Side-chain swaps in a minibinder against a PilZ domain

The target is a PilZ domain-containing protein from Idiomarinaceae.

Target sequence: MLESNDNRNFMRMSINADAKVTFHKSGETQSFNAVCLDLSAEGLSLKVPVELEKGQQLTAEVVSAGGVPSLKATAEVVHSQRLEDNSGDYILGCRIISMD

Starting minibinder: QSRARREYLLDAASSVGFASVKERMKKRGASEMSREEAREVARNLIEILRRLAGLEFESEEEAIEYMYDRVEELIRRERARAAQ

The predicted pose of the binder on its target:
């Protein structure tokens, strides 16, 4: 099989950039600071202080340096794992729905 | 309007590209940017913008070179600042 079917080898870029995450749950809009660990054409990984469930939609605004525009993505949580370092942080794997 | 959004996204993506190149340099223990790595990052960013932001490019190669140049400029500015 020479052809890559549903397995696209998109380069995952490690960026470790500050991000602001906004989501809506239970009639409330909440936001928090996060770190975007990596980004690719299919998804992004976020280190966050808040547990979000699989299926939760969010907006991530990735900020790399002051004075320049941020990349803003709408995404859906597809995986969540609690870090084992006593930080209380989680790693979210997210599928990108669109980018503004 | 569409031109303004395009410029905004290219600017935002270039700063993400800058962060990515820095991480690659750090991982390699390098003090200088590799042209090959920076072009690879630029290509990936153009693909991201096309797929996820719906941007269209008449020449993909020209778009990649544009992104590379913007990322390189950010790296040059950081080096100049560090040199005081």
């Amino acid at each position: 099989m020479l052809e890559s079917n549903d397995n696209r080898n998109f380069m995952r870029m490690s960026i470790n950039a500050d991000a602001k995450v906004t989501f809506h749950k239970s009639g409330e809009t909440q936001s928090f600071n996060a770190v975007c660990l990596d980004l690719s054409a299919e998804g992004l990984s976020l280190k966050v202080p808040v547990e979000l469930e699989k299926g939760q939609q969010l907006t991530a605004e990735v900020v790399s340096a002051g004075g320049v525009p941020s990349l803003k993505a709408t995404a859906e949580v597809v995986h969540s794992q609690r870090l084992e370092d006593n930080s209380g942080d989680y790693i979210l794997g997210c599928r990108i729905i669109s980018m503004d | 309007q569409s031109r303004a959004r395009r410029e905004y996204l290219l600017d935002a993506a270039s700063s993400v590209g800058f962060a990515s190149v820095k991480e690659r340099m750090k991982k390699r223990g390098a003090s200088e940017m590799s042209r090959e790595e920076a072009r690879e990052v630029a290509r990936n960013l153009i693909e991201i913008l096309r797929r996820l932001a719906g941007l269209e490019f008449e020449s993909e190669e020209e778009a990649i070179e544009y992104m590379y140049d913007r990322v390189e400029e950010l790296i040059r500015r950081e080096r100049a600042r560090a040199a005081q």

Every structure here, and every gain, loss or tie, is a computational estimate rather than a measurement.

The first design made the swaps F18L+E40R in the starting binder, the initial incumbent. F18, on the first helix, grazed the target's S64, and E40, on the second, lay against the target's M11. The calculation had no real preference, so the incumbent stayed. L18 made no lasting contact, R40 only brushed M11, and the binder's E23 lost a hydrogen bond to the target's N16. Apparently these interactions contributed little.

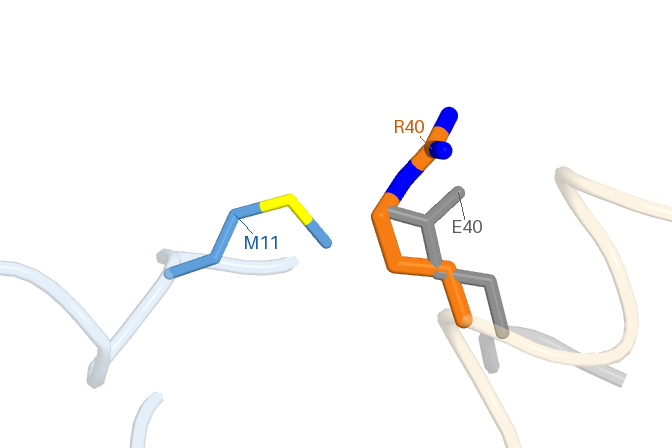
E40R beside the target's M11, with the old side chain gray, the new one orange and target residues blue. Each close-up shows one of several predicted models, with close polar atoms joined by dashes; the discussion ignores those that don't recur across predictions.

In A12V+E47R, the old alanine sat on the first helix against the target's P69, S70 and L71, while E47, on the second, hardly reached the target's F10. The pair was strongly disfavored by the calculation. No reliable placement of the binder emerged. A branched valine may be too big for the alanine's niche, though the arginine could also have been responsible.

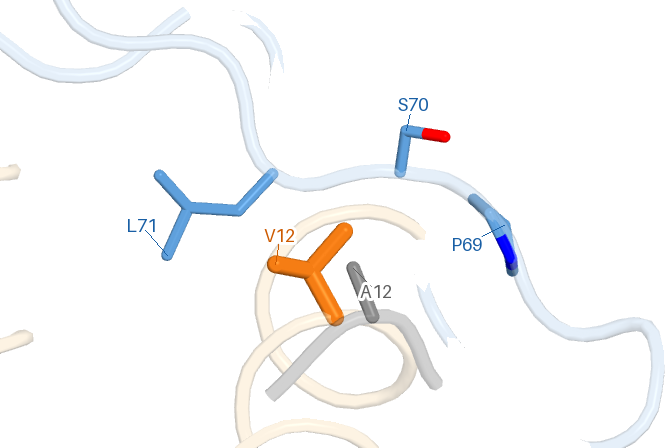
A12V with the target's P69, S70 and L71.

A19Q+S20T altered neighbors on the first helix, which rested on the target's I15 and M13, respectively. This design was far less likely to bind, by the model, and its position on the target was uncertain. Both swaps added bulk, so crowding is plausible, but their effects could not be separated.

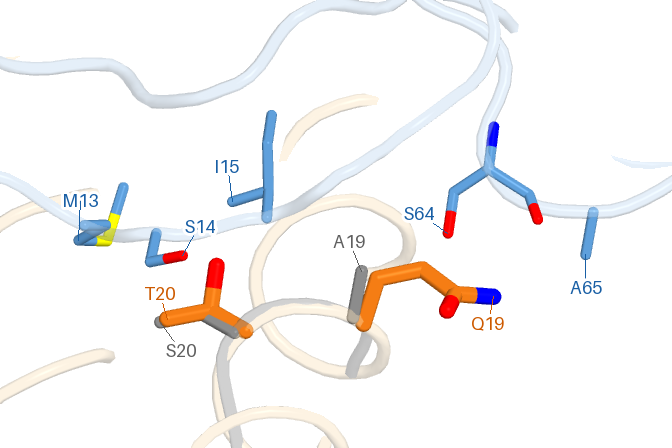
A19Q+S20T, overlaid on the incumbent's pose, with the target's M13, S14, I15, S64 and A65.

E23R reversed the charge of a first-helix glutamate that lay along the target's S14, I15 and N16 and hydrogen-bonded to N16. It was predicted to impair binding severely. The arginine still touched I15 and N16, but hydrogen-bonded to S14 instead. Since the N16 bond had vanished harmlessly in the first design, the new charge or greater length seems a better explanation.

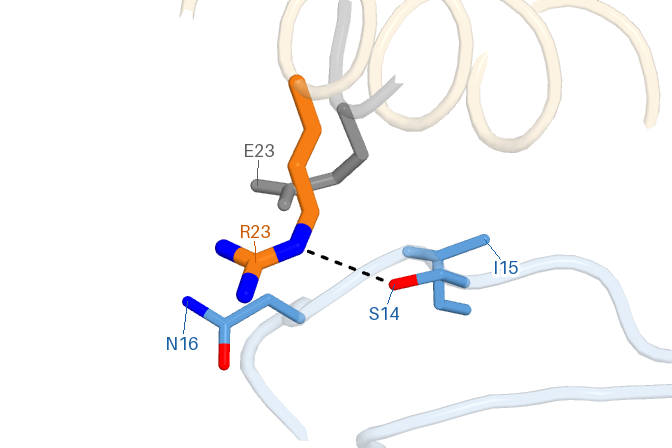
E23R with the target's S14, I15 and N16.

A12Q changed only the alanine nestled against the target's P69, S70 and L71. The calculation disfavored it heavily and found no trustworthy pose. A swap here was therefore damaging by itself, probably because the helix comes too close to the target to accommodate much more than a methyl group.

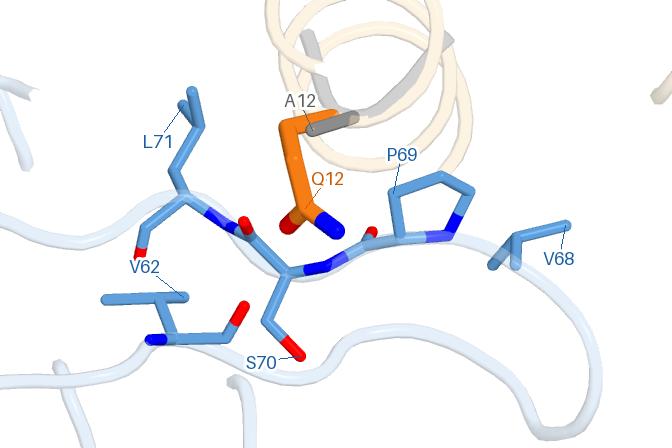
A12Q, overlaid on the incumbent's pose, with the target's V62, V68, P69, S70 and L71.

A13L+E23K combined a swap at a first-helix alanine that skimmed the target's L71 with another at the glutamate beside the target's S14, I15 and N16. Predicted binding fell steeply. L13 packed against L71, and K23 kept S14 and I15 but not N16. The binder's D11 also left the target's P69, and its A12 left the target's S70. A positive charge at position 23 may again have hurt, or the leucine may have wedged the helix outward.

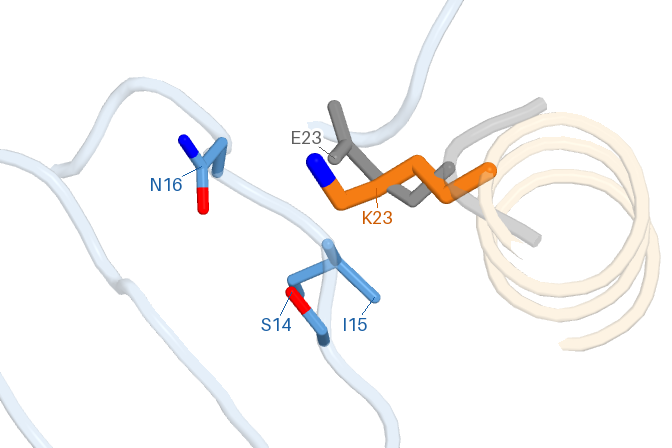
E23K with the target's S14, I15 and N16.

L45Q put an amide in place of a second-helix leucine that pressed on the target's M13. By the model, binding became much less likely, and no convincing complex formed. Leucine suits a nonpolar methionine partner, whereas glutamine would presumably be partly buried with its hydrogen-bonding groups unsatisfied.

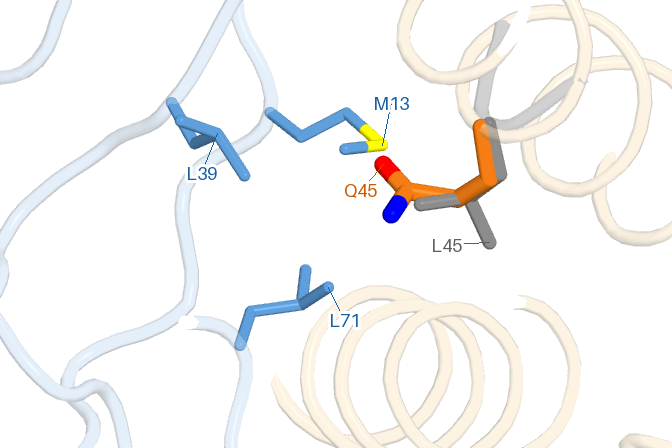
L45Q, overlaid on the incumbent's pose, with the target's M13, L39 and L71.

S15E+V41I involved both helices. S15 touched the target's V68 and had a backbone hydrogen bond to the target's S64, while V41 lightly met the target's M11 and M13. The pair was predicted to improve binding and became the incumbent. E15 lay against the target's V63 and V68, without the S64 bond, and I41 remained as peripheral as the valine. The binder's E23 lost its hydrogen bond to the target's N16, and its N44 lost contact with M13. Glutamate's longer carbon stem may cover the valines better, but neither swap was tested alone.

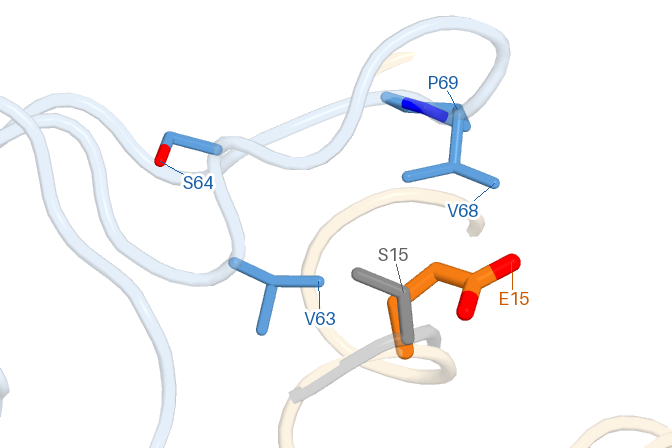
S15E with the target's V63, S64, V68 and P69.

L52N replaced a second-helix leucine that contacted the target's A41, I96 and M99 and shared a backbone-to-backbone hydrogen bond with M99. The calculation favored it, and it joined S15E+V41I in the incumbent. N52 preserved the I96 and M99 interactions and added a hydrogen bond to the backbone of A41. The binder's R51 now also lay against A41, and its N44 regained the target's M13. The amide probably supplied a partner for a backbone polar group, which leucine's side chain cannot do.

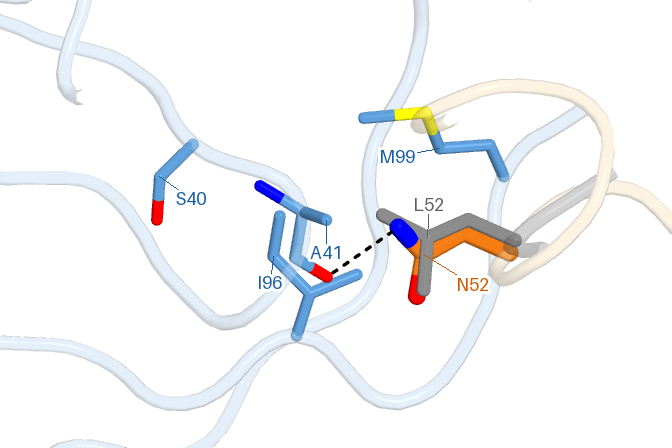
L52N with the target's S40, A41, I96 and M99.

R5Q+E47V removed two charges. R5, early in the first helix, hydrogen-bonded to the backbone of the target's M99 and formed a salt bridge with its D100; E47 just reached the target's F10 and A41. This design was less likely to bind, by the model. The binder adopted another pose, with V47 against the target's V68 and Q5 holding no stable contact. Losing the arginine's charge and reach is a reasonable explanation, although the valine may have contributed.

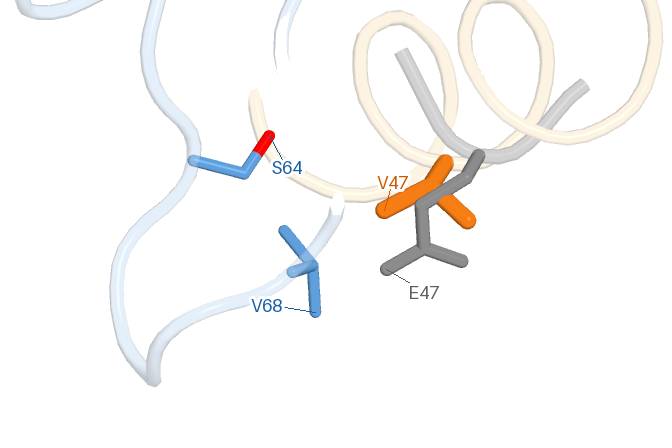
E47V with the target's S64 and V68, and the incumbent overlaid.

A12N+K27H changed the alanine facing the target's P69, S70 and L71, and a lysine farther along the first helix that hydrogen-bonded to the target's S14. The predicted loss of binding was large, and no dependable pose was found. Like valine and glutamine, asparagine may have overfilled position 12, though a cost from the histidine could not be excluded.

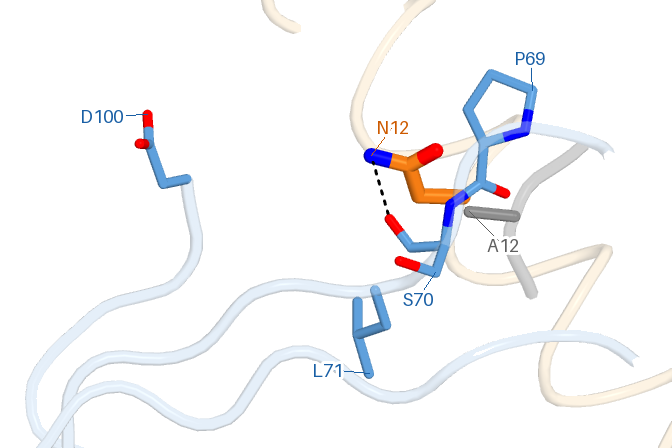
A12N with the target's P69, S70, L71 and D100.

N44K replaced a second-helix asparagine that rested on the target's M11 and M13 and hydrogen-bonded to the M11 backbone. It was sharply disfavored by the calculation. The binder docked differently, with K44 only grazing the target's S70. A short, neutral amide seems suited to bonding with backbone between two methionines, where a long, charged lysine would fit poorly.

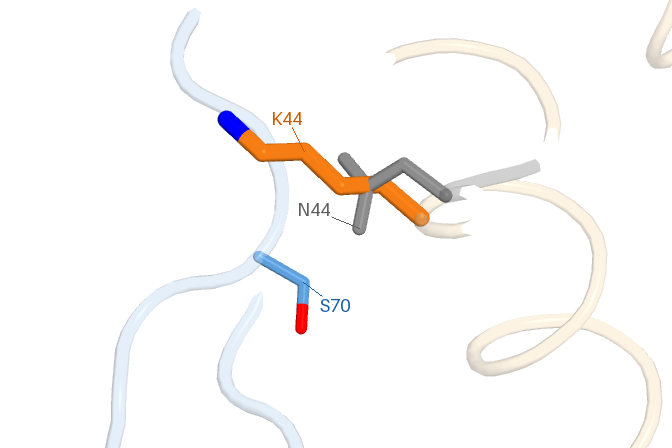
N44K with the target's S70, and the incumbent overlaid.

R51M+A53E flanked the binder's N52. R51 had leaned on the target's F10 and A41, and A53 on the target's M99. Together the swaps were predicted to impair binding greatly. Neither new residue held a contact, and the pose slid. The binder's V16 picked up the target's L39, but its Y8 and A12 lost interactions with the target's S70, and its D11 left the target's P69. Arginine may suit the phenylalanine ring better than methionine does, or glutamate may have been unwelcome near the target's acidic end.

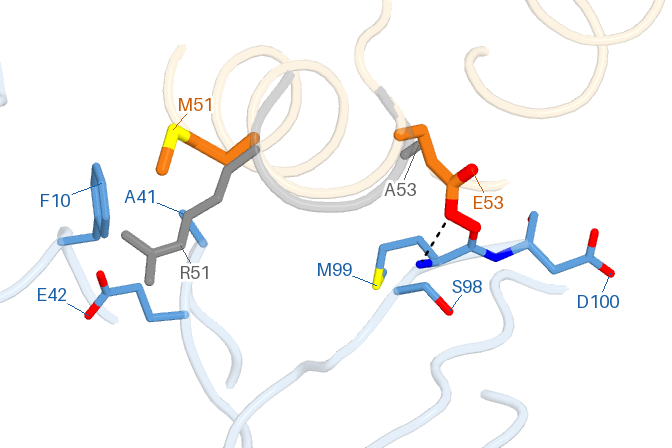
R51M+A53E with the target's F10, A41, E42, S98, M99 and D100.

In A19L+E23T, the old alanine was in slight contact with the target's I15 and A17, and the glutamate ran along the target's S14, I15 and N16. The model made this design far less likely to bind. In a rearranged complex, L19 met the target's A41 and M99, while T23 touched M99 and hydrogen-bonded to its backbone. Extra bulk at position 19 or loss of the glutamate could have undermined the original fit.

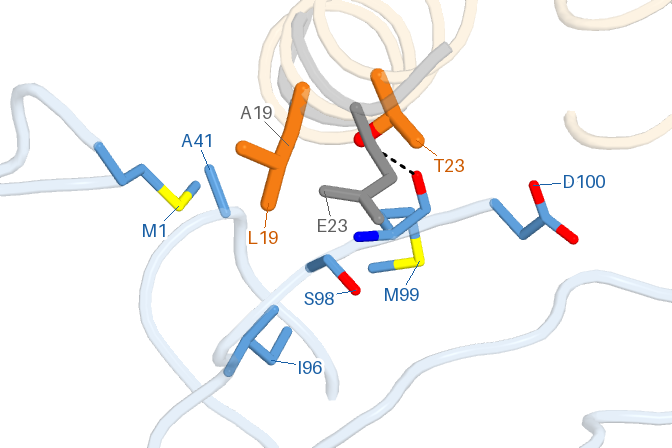
A19L+E23T with the target's M1, A41, I96, S98, M99 and D100, and the incumbent overlaid.

E47R+R51Y changed two second-helix residues facing the target's F10 and A41, the glutamate loosely and the arginine closely. The calculation strongly disfavored the result. The binder relocated, leaving Y51 on the target's A65 and R47 without a regular partner. Tyrosine apparently did not reproduce the arginine's fit, although E47R was a possible cause too.

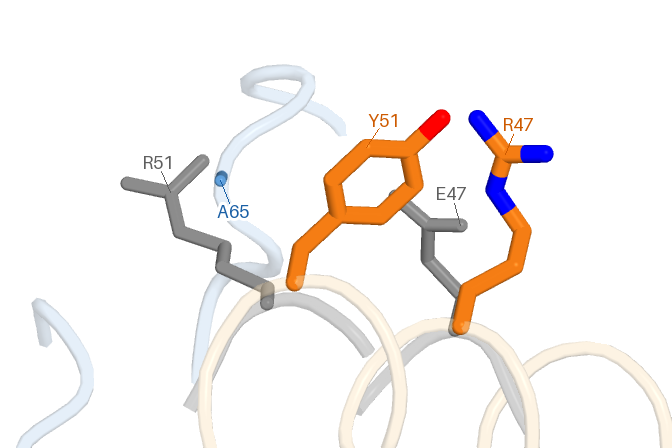
E47R+R51Y with the target's A65, and the incumbent overlaid.

R51I exchanged only the arginine lying on the target's F10 and A41. It was predicted to impair binding markedly. The binder again took a different pose, with I51 against the target's A65. Methionine, tyrosine and isoleucine all lack arginine's charged, flat guanidinium group, which suggests that nonpolar contact alone was not enough here.

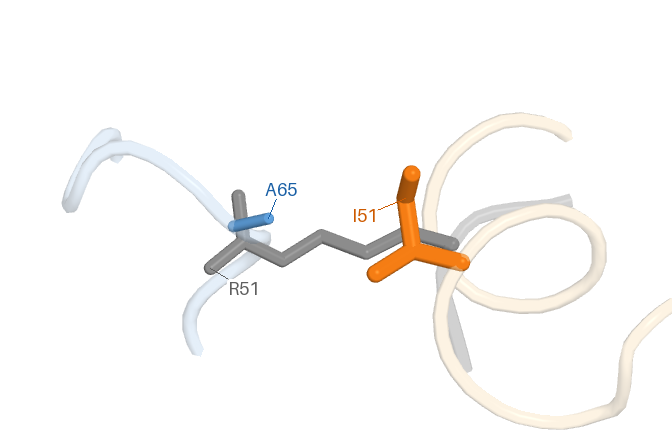
R51I with the target's A65, and the incumbent overlaid.

The best design overall carried S15E+V41I+L52N. The calculation favored it strongly over the start and modelled its interface with confidence.

Final minibinder: QSRARREYLLDAASEVGFASVKERMKKRGASEMSREEAREIARNLIEILRRNAGLEFESEEEAIEYMYDRVEELIRRERARAAQ

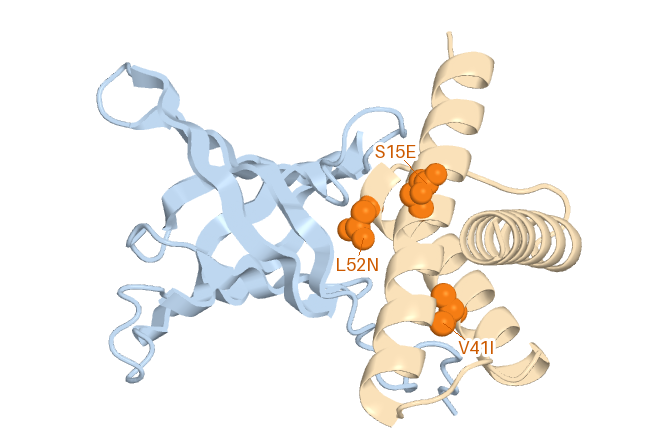
The whole final complex, with the target pale blue, the binder pale orange and the side chains that differ from the start as orange spheres.

On the binder's first helix, the predictions favor a tiny side chain at position 12 against the target's P69 to L71, and glutamate at 23 along the target's S14 to N16. With less certainty, because the swaps came in pairs, they favor arginine at 5 for the target's D100, glutamate at 15 over its V68 and P69, and small residues at 19 and 20. The binder's Y8, V16 and I48 also lined the modelled interface but were never varied.

On the second helix, the predictions favor asparagines at 44 and 52, hydrogen-bonding to the backbone of the target's M11 and A41. They also favor a nonpolar leucine at 45 on the target's M13 and arginine at 51 on its F10 and A41. They argue against bulk at 12, positive charge at 23 or 44, a polar residue at 45, and uncharged replacements at 51.